# Antibody replacements against head decoration protein

Target, head decoration protein: MNTLIKGTEAACGTDAAGASTFGSATVVRLVNNSATARLVTVIDEVGGSTTIGTFTLPGNKVEFVEKKPTEAIFAANAAVLGAKAGYTIS

Starting antibody Fv, numbered sequentially along each chain: VH: QVQLVQSGAEVKKPGSSVKVSCKASGGTLSDLRLSWVRQAPGQGLEWMGGITTFDGTPNYAQKFQGRVTITADESSAYMELSSLRSEDTAVYYCATPDKDYGYSAFAYWGQGTLVTVSS VL: DIQMTQSPSTLSASVGDRVTITCRASQNITDNLAWYQQKPGKAPNLLIYKASDLLTGVPSRFSGSGSGTEFTLTISSLQPDDLATYYCQQHFTRRTFGQGTKVEVK

The predicted pose of the binder on its target:
Amino acid sequence: MNTLIKGTEAACGTDAAGASTFGSATVVRLVNNSATARLVTVIDEVGGSTTIGTFTLPGNKVEFVEKKPTEAIFAANAAVLGAKAGYTIS
Amino acid sequence: QVQLVQSGAEVKKPGSSVKVSCKASGGTLSDLRLSWVRQAPGQGLEWMGGITTFDGTPNYAQKFQGRVTITADESSAYMELSSLRSEDTAVYYCATPDKDYGYSAFAYWGQGTLVTVSS
Amino acid sequence: DIQMTQSPSTLSASVGDRVTITCRASQNITDNLAWYQQKPGKAPNLLIYKASDLLTGVPSRFSGSGSGTEFTLTISSLQPDDLATYYCQQHFTRRTFGQGTKVEVK
């Protein structure tokens, strides 16, 4: 199974107002492009007040996050980069 | 360094609509995040809403939900305010945060666009 | 929406005075607060983000502190160039501004 990248990588915002759906992605590839562990937060919508979940992304690590298309992601620092992703199915 | 240049002043009648543009140049434009903030004469700042250019999904302050439409293309954002009233007379600013400051607060501002609503 | 309340509304002080402006949030916003300076006829300038982080190029006499619901902007020694209106703005969820504090010299 290979990862399909479906969008341009962009920095995460650092609060709900700066959060992104990453183009209504259902899978987002996140990389922490720093050595410092960073909290990642998934919320119900851009600028919303309802936290869906959080997790710590260790330095220099990659994580694939599943979410609803309308849910948005922000991180403790803009060094966390996200891209719309998926999986190849053949 | 992002530079934001806005469209010119407008005079409008009550009940009509206005569309203000904001063109960005410099910096990295692919993940530009633009917000609109207005300031009535002698009054404070009021955030209206924003949009991320690559996401295309706007968000709005509750006060303006239903009257404001924010759209964007690759380097510009547009704010349309409908059903204008005299209290909508204000300077309208576009603003954007900087990734070096975590996309938190508005580091770059346009020059402002005066919209006057008069009978 | 999160309400932001500044005090005082207007402040008069002499050159060299220590000036403190207070901003209160209606709910916990952690450190997601920014301070702006606006001079007449100009767009606002960002001074501080994340409650206490000073932007590059902002004079060191400006400082910010606080977290949760109560925040302060301090000017350690007021200068004539600091005549302006100051706004706080939360960036925790959506964005809201305080009503502003006008600082007058003398």
């Amino acid at each position: 199974m290979n990862t399909l990248i479906k969008g341009t990588e962009a920095a995460c915002g650092t609060d709900a107002a700066g959060a992104s759906t990453f183009g209504s992605a259902t899978v987002v590839r996140l990389v922490n492009n720093s050595a410092t562990a960073r909290l990642v937060t998934v919320i119900d919508e851009v600028g919303g007040s309802t936290t869906i979940g959080t997790f710590t992304l260790p330095g220099n690590k990659v994580e694939f996050v599943e979410k609803k298309p309308t849910e948005a992601i922000f991180a403790a620092n803009a060094a966390v980069l996200g891209a719309k992703a998926g999986y190849t199915i053949s | 360094q992002v530079q934001l240049v806005q469209s010119g002043a407008e005079v409008k009648k009550p009940g009509s609509s206005v569309k203000v543009s904001c063109k960005a140049s410099g910096g990295t434009l692919s993940d530009l995040r633009l917000s609109w903030v207005r300031q009535a004469p002698g009054q404070g700042l009021e955030w209206m809403g924003g949009i991320t250019t690559f996401d295309g999904t706007p968000n709005y302050a509750q006060k303006f939900q239903g009257r404001v439409t924010i759209t964007a293309d690759e380097s510009s954002a547009y704010m349309e305010l409908s059903s204008l009233r005299s209290e909508d007379t204000a300077v309208y600013y576009c603003a954007t945060p900087d990734k070096d400051y975590g996309y938190s607060a508005f580091a770059y501002w346009g020059q402002g666009t005066l919209v006057t609503v008069s009978s | 929406d999160i309400q932001m309340t500044q005090s005082p509304s207007t402040l008069s002080a002499s050159v060299g005075d220590r000036v403190t402006i207070t901003c209160r949030a209606s709910q916990n916003i952690t450190d997601n607060l920014a301070w702006y300076q606006q001079k007449p006829g100009k767009a606002p300038n960002l001074l501080i983000y994340k409650a206490s982080d000073l932007l590059t190029g902002v004079p060191s006499r400006f400082s910010g502190s606080g977290s949760g619901t109560e925040f302060t902007l301090t000017i350690s020694s007021l200068q004539p160039d600091d005549l302006a209106t100051y706004y706080c703005q939360q960036h925790f969820t959506r964005r809201t501004f305080g009503q502003g504090t006008k600082v007058e010299v003398k």

All structures and changes in binding described here were predicted by computation, and none was measured.

## VH R33->H + VL R95->K

When VH R33->H + VL R95->K was introduced into the starting sequence, predicted binding declined. These replacements shortened arginines in CDR-H1 and CDR-L3, and histidine also gave up most of the positive charge. Neither parent nor mutant could be placed reliably on the target, so no contact explained the decline.

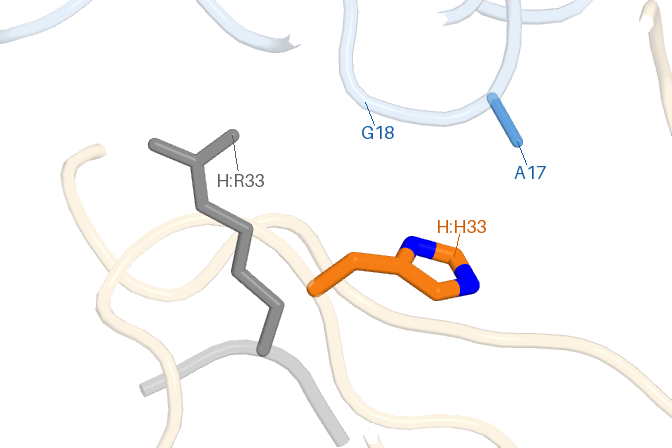
VH R33->H near target A17 and G18, with the old binder laid onto the new pose, the old side chain gray, the new one orange and target residues blue. In every panel, a dashed line is a polar contact in that particular model; the text goes by what most predictions agree on, which may be fewer bonds.

## VH D55->Y

The VH D55->Y mutant's predicted affinity sank below that of the parent sequence. A small acid in CDR-H2 became a bulky, neutral ring. The position may have preferred a compact polar group, but the binding mode remained too uncertain to tell.

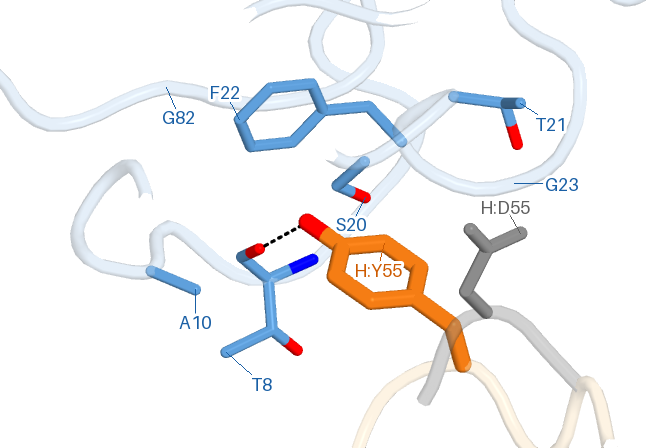
VH D55->Y near target S20, T21 and F22.

## VH Y103->D + VL T93->A

When VH Y103->D + VL T93->A was modeled, the stability of the complex was about unchanged. The parent had no dependable pose, whereas in the mutant VH D103 in CDR-H3 grazed target T14 and VL A93 in CDR-L3 rested against target S49. These contacts brought no clear advantage, and the starting sequence remained the parent.

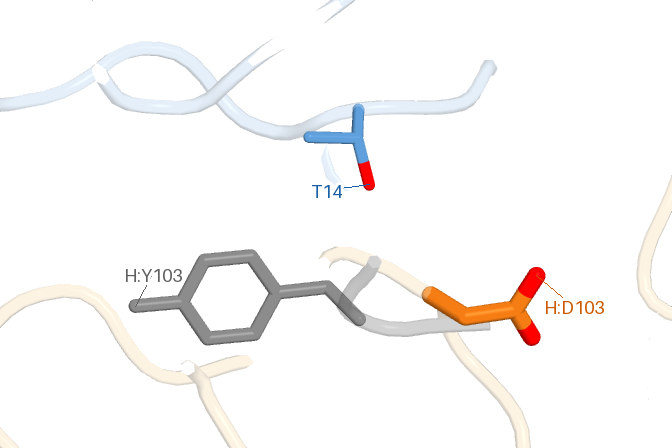
VH Y103->D beside target T14, with the old binder laid onto the new pose.

## VH R33->A

VH R33->A was examined next, and it diminished predicted binding. Alanine removed both the reach and the charge of arginine. No trustworthy pose showed what was lost, but this single replacement suggested that the long side chain was useful.

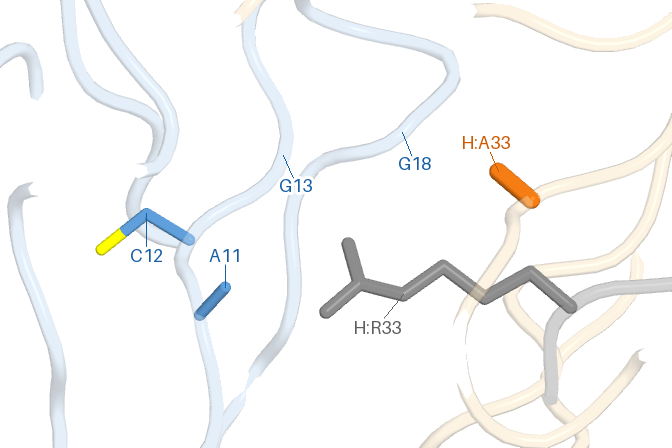
VH R33->A near target A11, C12, G13 and G18.

## VH F54->W + VH S104->L

Once VH F54->W + VH S104->L was made, the predicted interaction was undermined. The pair enlarged a ring in CDR-H2 and exchanged a CDR-H3 hydroxyl for a hydrophobic branch. With the pose still unresolved, neither replacement could be singled out.

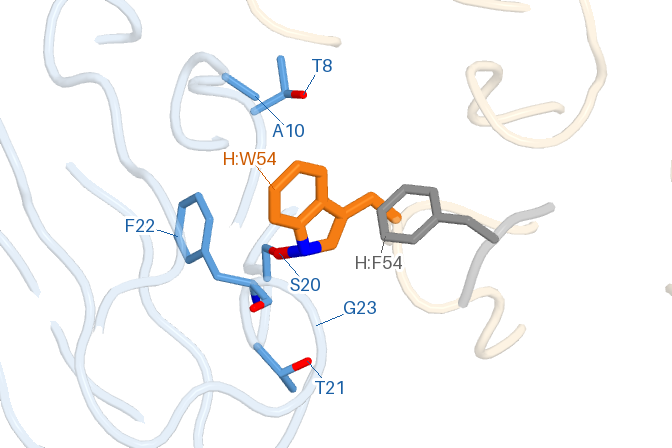
VH F54->W near target A10, S20 and F22, with the old binder laid onto the new pose.

## VL H91->S + VL T93->G

When VL H91->S + VL T93->G was introduced, predicted binding improved greatly. Where the parent had lacked a reliable pose, CDR-L3 now had defined contacts. VL S91 hydrogen-bonded to target D15 and made a backbone-to-backbone hydrogen bond with target A17, while VL G93 lightly touched target A16, A17 and G47.

Alanine and glycine leave the target's backbone accessible, so smaller binder residues plausibly let the loop approach closely enough to bond with it. Serine's hydroxyl also suited the aspartate. The credit belonged to the pair, and this mutant became the parent sequence.

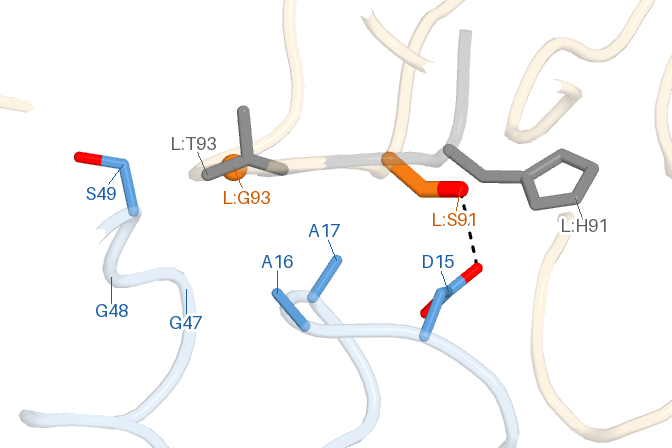
VL H91->S + VL T93->G beside target D15, A16, A17 and G47.

## VL S91->R + VL R94->K

The VL S91->R + VL R94->K mutant's computed affinity fell far below the parent's. In the parent, VL S91 bonded to target D15 and A17, while VL R94 formed a salt bridge with target E45 and lay against target G47, backbone bonded to backbone. The mutant had no reliable pose. Arginine may have been too large for position 91, or lysine a poor substitute for the broad guanidinium group at 94.

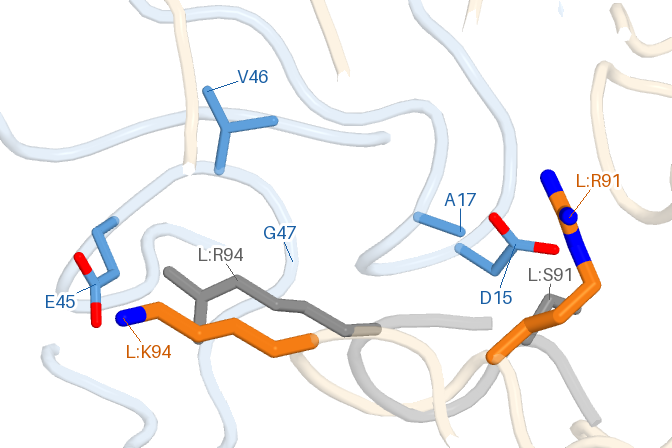
VL S91->R + VL R94->K near target D15, A17, E45 and G47.

## VH G102->Q

When VH G102->Q was modeled, the complex was stabilized. The CDR-H3 glycine had offered only a backbone hydrogen bond to target T14. Glutamine kept that bond and added one to target N77. Amides can both donate and accept hydrogen bonds, so the gain probably came from reaching a compatible partner without disturbing the existing contact. The replacement joined the parent sequence.

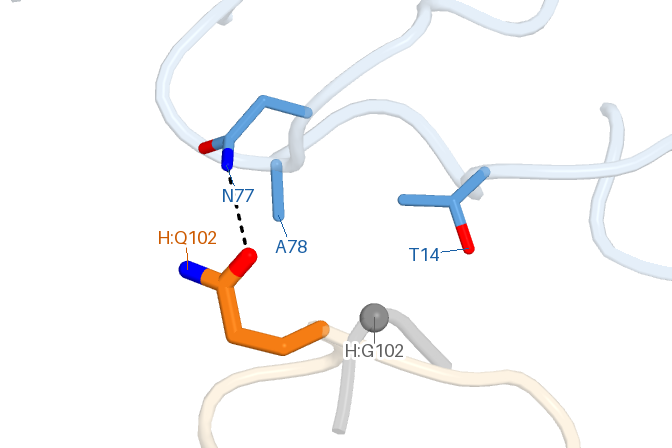
VH G102->Q beside target T14, N77 and A78.

## VL R95->Y

VL R95->Y was examined against this parent, and it sharply diminished predicted binding. Arginine had rested on target A17. Tyrosine packed against target D15 and A17 and hydrogen-bonded to D15, but the whole pose moved.

VH R33 traded its hydrogen bond to the backbone of target A11 for a salt bridge with target D15, VH T52 bonded to the backbone of target A17, and VL I2 met target S49. Meanwhile, VH D55 lost hydrogen bonds to target S20 and the T21 backbone. The new contacts apparently did not compensate for disrupting the original arrangement.

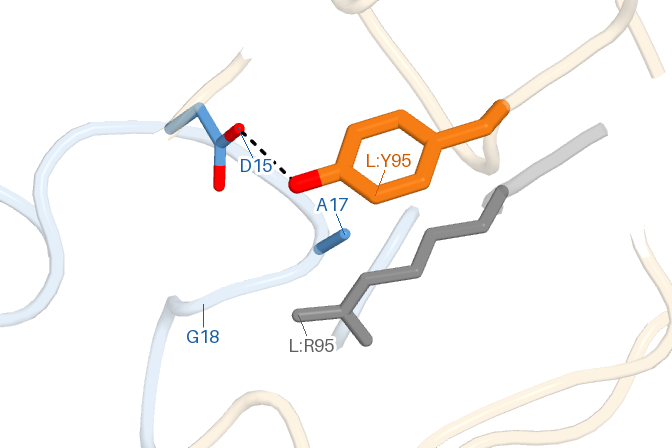
VL R95->Y beside target D15, A17 and G18.

## VH T52->A + VH P58->T

Once VH T52->A + VH P58->T was made, the modeled interaction was weakened. Neither CDR-H2 position touched the target consistently, before or after. Yet nearby VH D55 lost its hydrogen bonds and packing with target T21. Threonine's hydroxyl or proline's rigidity may have helped shape the loop that presented D55.

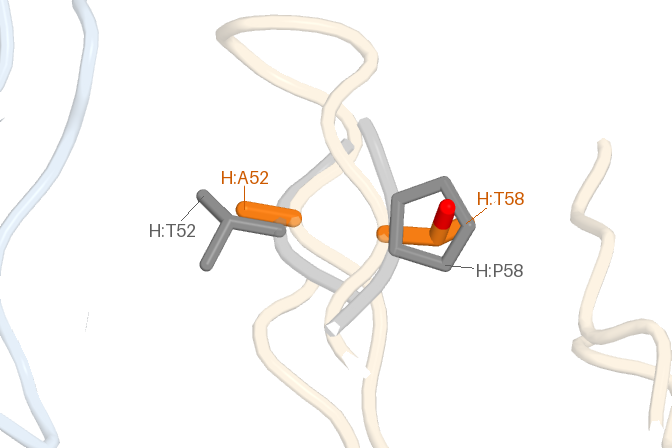
VH T52->A + VH P58->T, with no target residue close enough to be drawn.

## VH S104->G + VL R95->Y

When VH S104->G + VL R95->Y was introduced, predicted binding declined steeply. VH S104 had hydrogen-bonded to target D15, and glycine did so through its backbone. VL Y95 again bonded to D15 and packed on it and target A17.

VH Y103 gained a backbone bond to target T14, and VL S91 packed on target D15. However, VH D55 lost packing and a hydrogen bond at target T21, and VH Q102 lost its bond to target N77. Since the tyrosine alone had been very unfavorable, the glycine's effect was unclear.

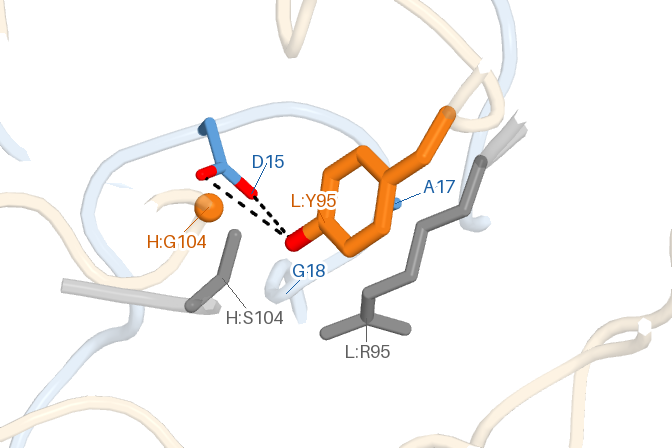
VH S104->G + VL R95->Y beside target D15, A17 and G18.

## VH R33->Q + VH Q102->W

The VH R33->Q + VH Q102->W mutant's predicted affinity dropped far below the parent's. VH R33 had hydrogen-bonded to the backbone of target A11, whereas the shorter glutamine only brushed target A17, G18 and A19. VH W102 retained the backbone bond to target T14, but packed on target A78 in place of bonding to N77. VH D55 also stopped packing on target T21. The added hydrophobic contact seemed a poor exchange for the lost hydrogen bonds.

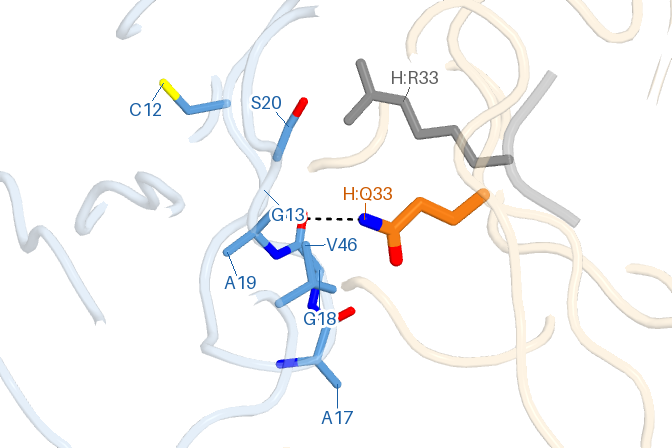
VH R33->Q near target A17, G18 and A19.

## VH Y101->T + VL R95->Y

When VH Y101->T + VL R95->Y was modeled, the complex was strongly destabilized. In the parent, VH Y101 in CDR-H3 skimmed target A11, C12, T14 and A78, and VL R95 lay against target A17. The mutant could not be positioned with confidence. VL R95->Y might have accounted for much of the loss, leaving the importance of VH Y101 unsettled.

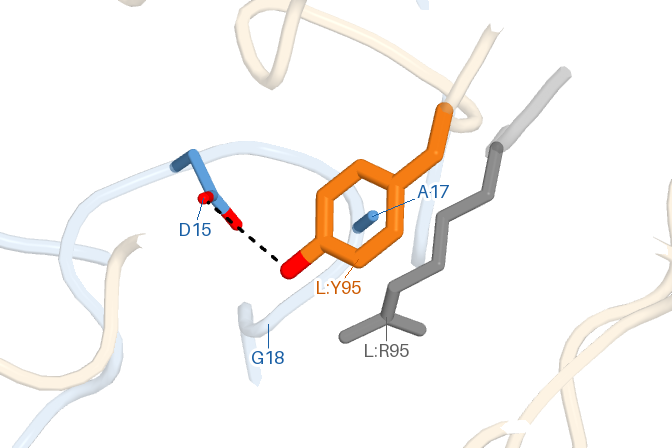
VL R95->Y near target D15, A17 and G18.

## VH Q102->R + VL R94->N

VH Q102->R + VL R94->N was examined, and it greatly diminished computed binding. VH R102 only grazed target T14, lacking glutamine's bonds to T14 and N77. VL N94 kept the backbone bond with target G47 but lost the packing there and the salt bridge to target E45, which a short, neutral side chain cannot form. Both losses plausibly contributed.

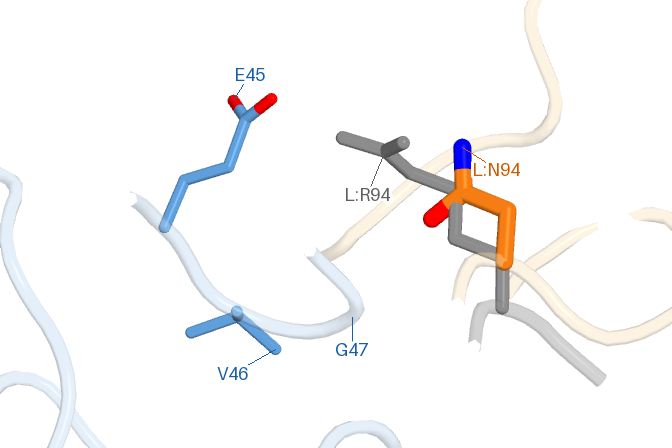
VL R94->N beside target E45, V46 and G47.

## VH F54->R + VL F92->L

Once VH F54->R + VL F92->L was made, the predicted interaction was severely undermined. VH F54 had packed against target A10, S20 and F22, while VL F92 made only glancing contact with target A16 and G48. No dependable pose remained. Placing a charge against the largely nonpolar patch at A10 and F22 was a plausible cause, although the leucine's effect was not separated.

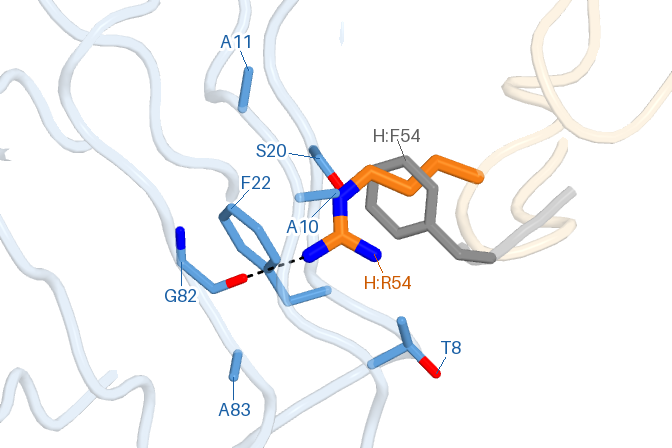
VH F54->R near target A10, S20 and F22.

## VH D31->Y + VH F54->Y

When VH D31->Y + VH F54->Y was introduced, predicted binding fell markedly. VH D31 in CDR-H1 had brushed target A10, but its replacement made no lasting contact. VH Y54 packed on target T8, A10 and F22 and hydrogen-bonded to the T8 backbone, no longer resting on S20.

VH D55 shifted its packing from target T21 to G23, and VH Q102 lost its backbone bond to target T14. Accommodating either tyrosine may have displaced neighboring loops at a cost greater than the new bond's benefit.

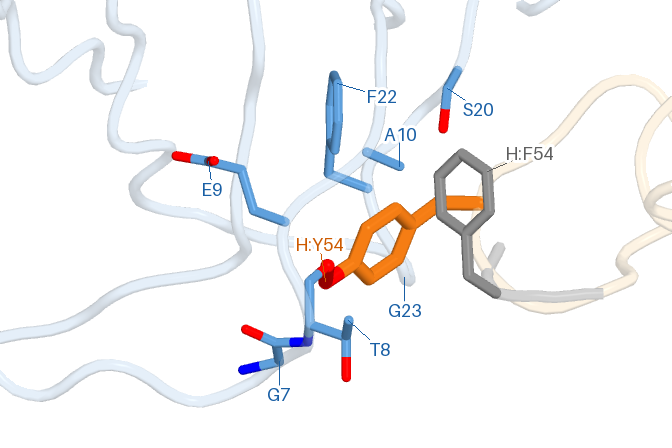
VH F54->Y beside target T8, A10 and F22.

## VH R33->P

The VH R33->P mutant's expected affinity sank far below the parent's. Proline removed the side chain that had reached the backbone of target A11, and the pose became uncertain. It may also have distorted CDR-H1, but the earlier decline with alanine suggested that losing arginine was itself costly.

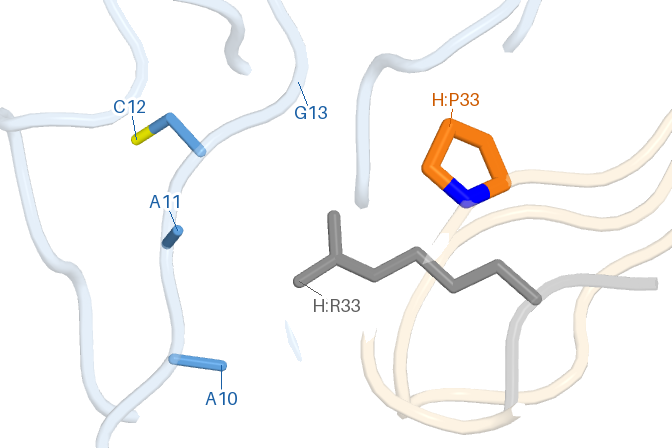
VH R33->P near target A10, A11, C12 and G13.

## The final design and the target's preferences

The best design carried VL H91->S + VL T93->G + VH G102->Q. It had a confidently modeled interface and far stronger predicted binding than the start.

Final sequence: VH: QVQLVQSGAEVKKPGSSVKVSCKASGGTLSDLRLSWVRQAPGQGLEWMGGITTFDGTPNYAQKFQGRVTITADESSAYMELSSLRSEDTAVYYCATPDKDYQYSAFAYWGQGTLVTVSS VL: DIQMTQSPSTLSASVGDRVTITCRASQNITDNLAWYQQKPGKAPNLLIYKASDLLTGVPSRFSGSGSGTEFTLTISSLQPDDLATYYCQQSFGRRTFGQGTKVEVK

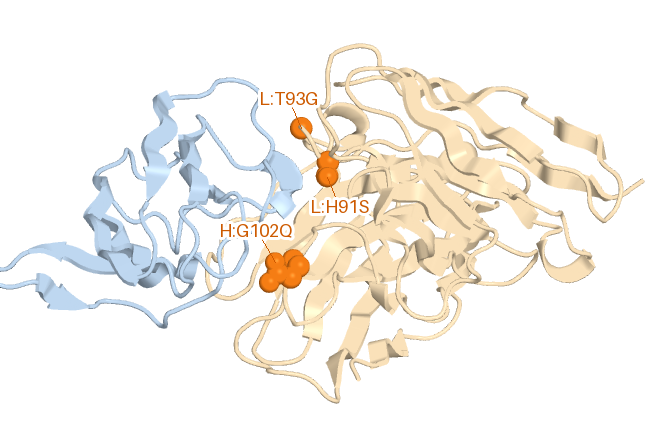
The final complex, with the target pale blue, the binder pale orange and side chains that differ from the start as orange spheres.

The predictions favored a compact CDR-L3, with serine at VL 91 and glycine at VL 93 near target D15 to A17. Beside them, they favored a long, positive arginine at VL 94 for target E45 and G47, and arginine over tyrosine at VL 95 against target A17.

On VH, they favored an amide at 102 for target N77, a small hydroxyl at 104 for target D15, and arginine at 33 for the target A11 backbone. CDR-H2 supplied a nonpolar ring, F54, for target A10, S20 and F22, and a compact hydrogen-bond acceptor, D55, for target S20 and T21. VH N59 packed on target V46 but was never varied.

The models argued most directly against alanine or proline at VH 33 and tyrosine at VH 55 or VL 95. Paired replacements also cautioned against bulk at VL 91, other side chains at VH 54 or VL 94, and altering the possible loop supports VH T52 and P58. Overall, the predictions favored adding contacts while preserving the existing hydrogen bonds across the interface.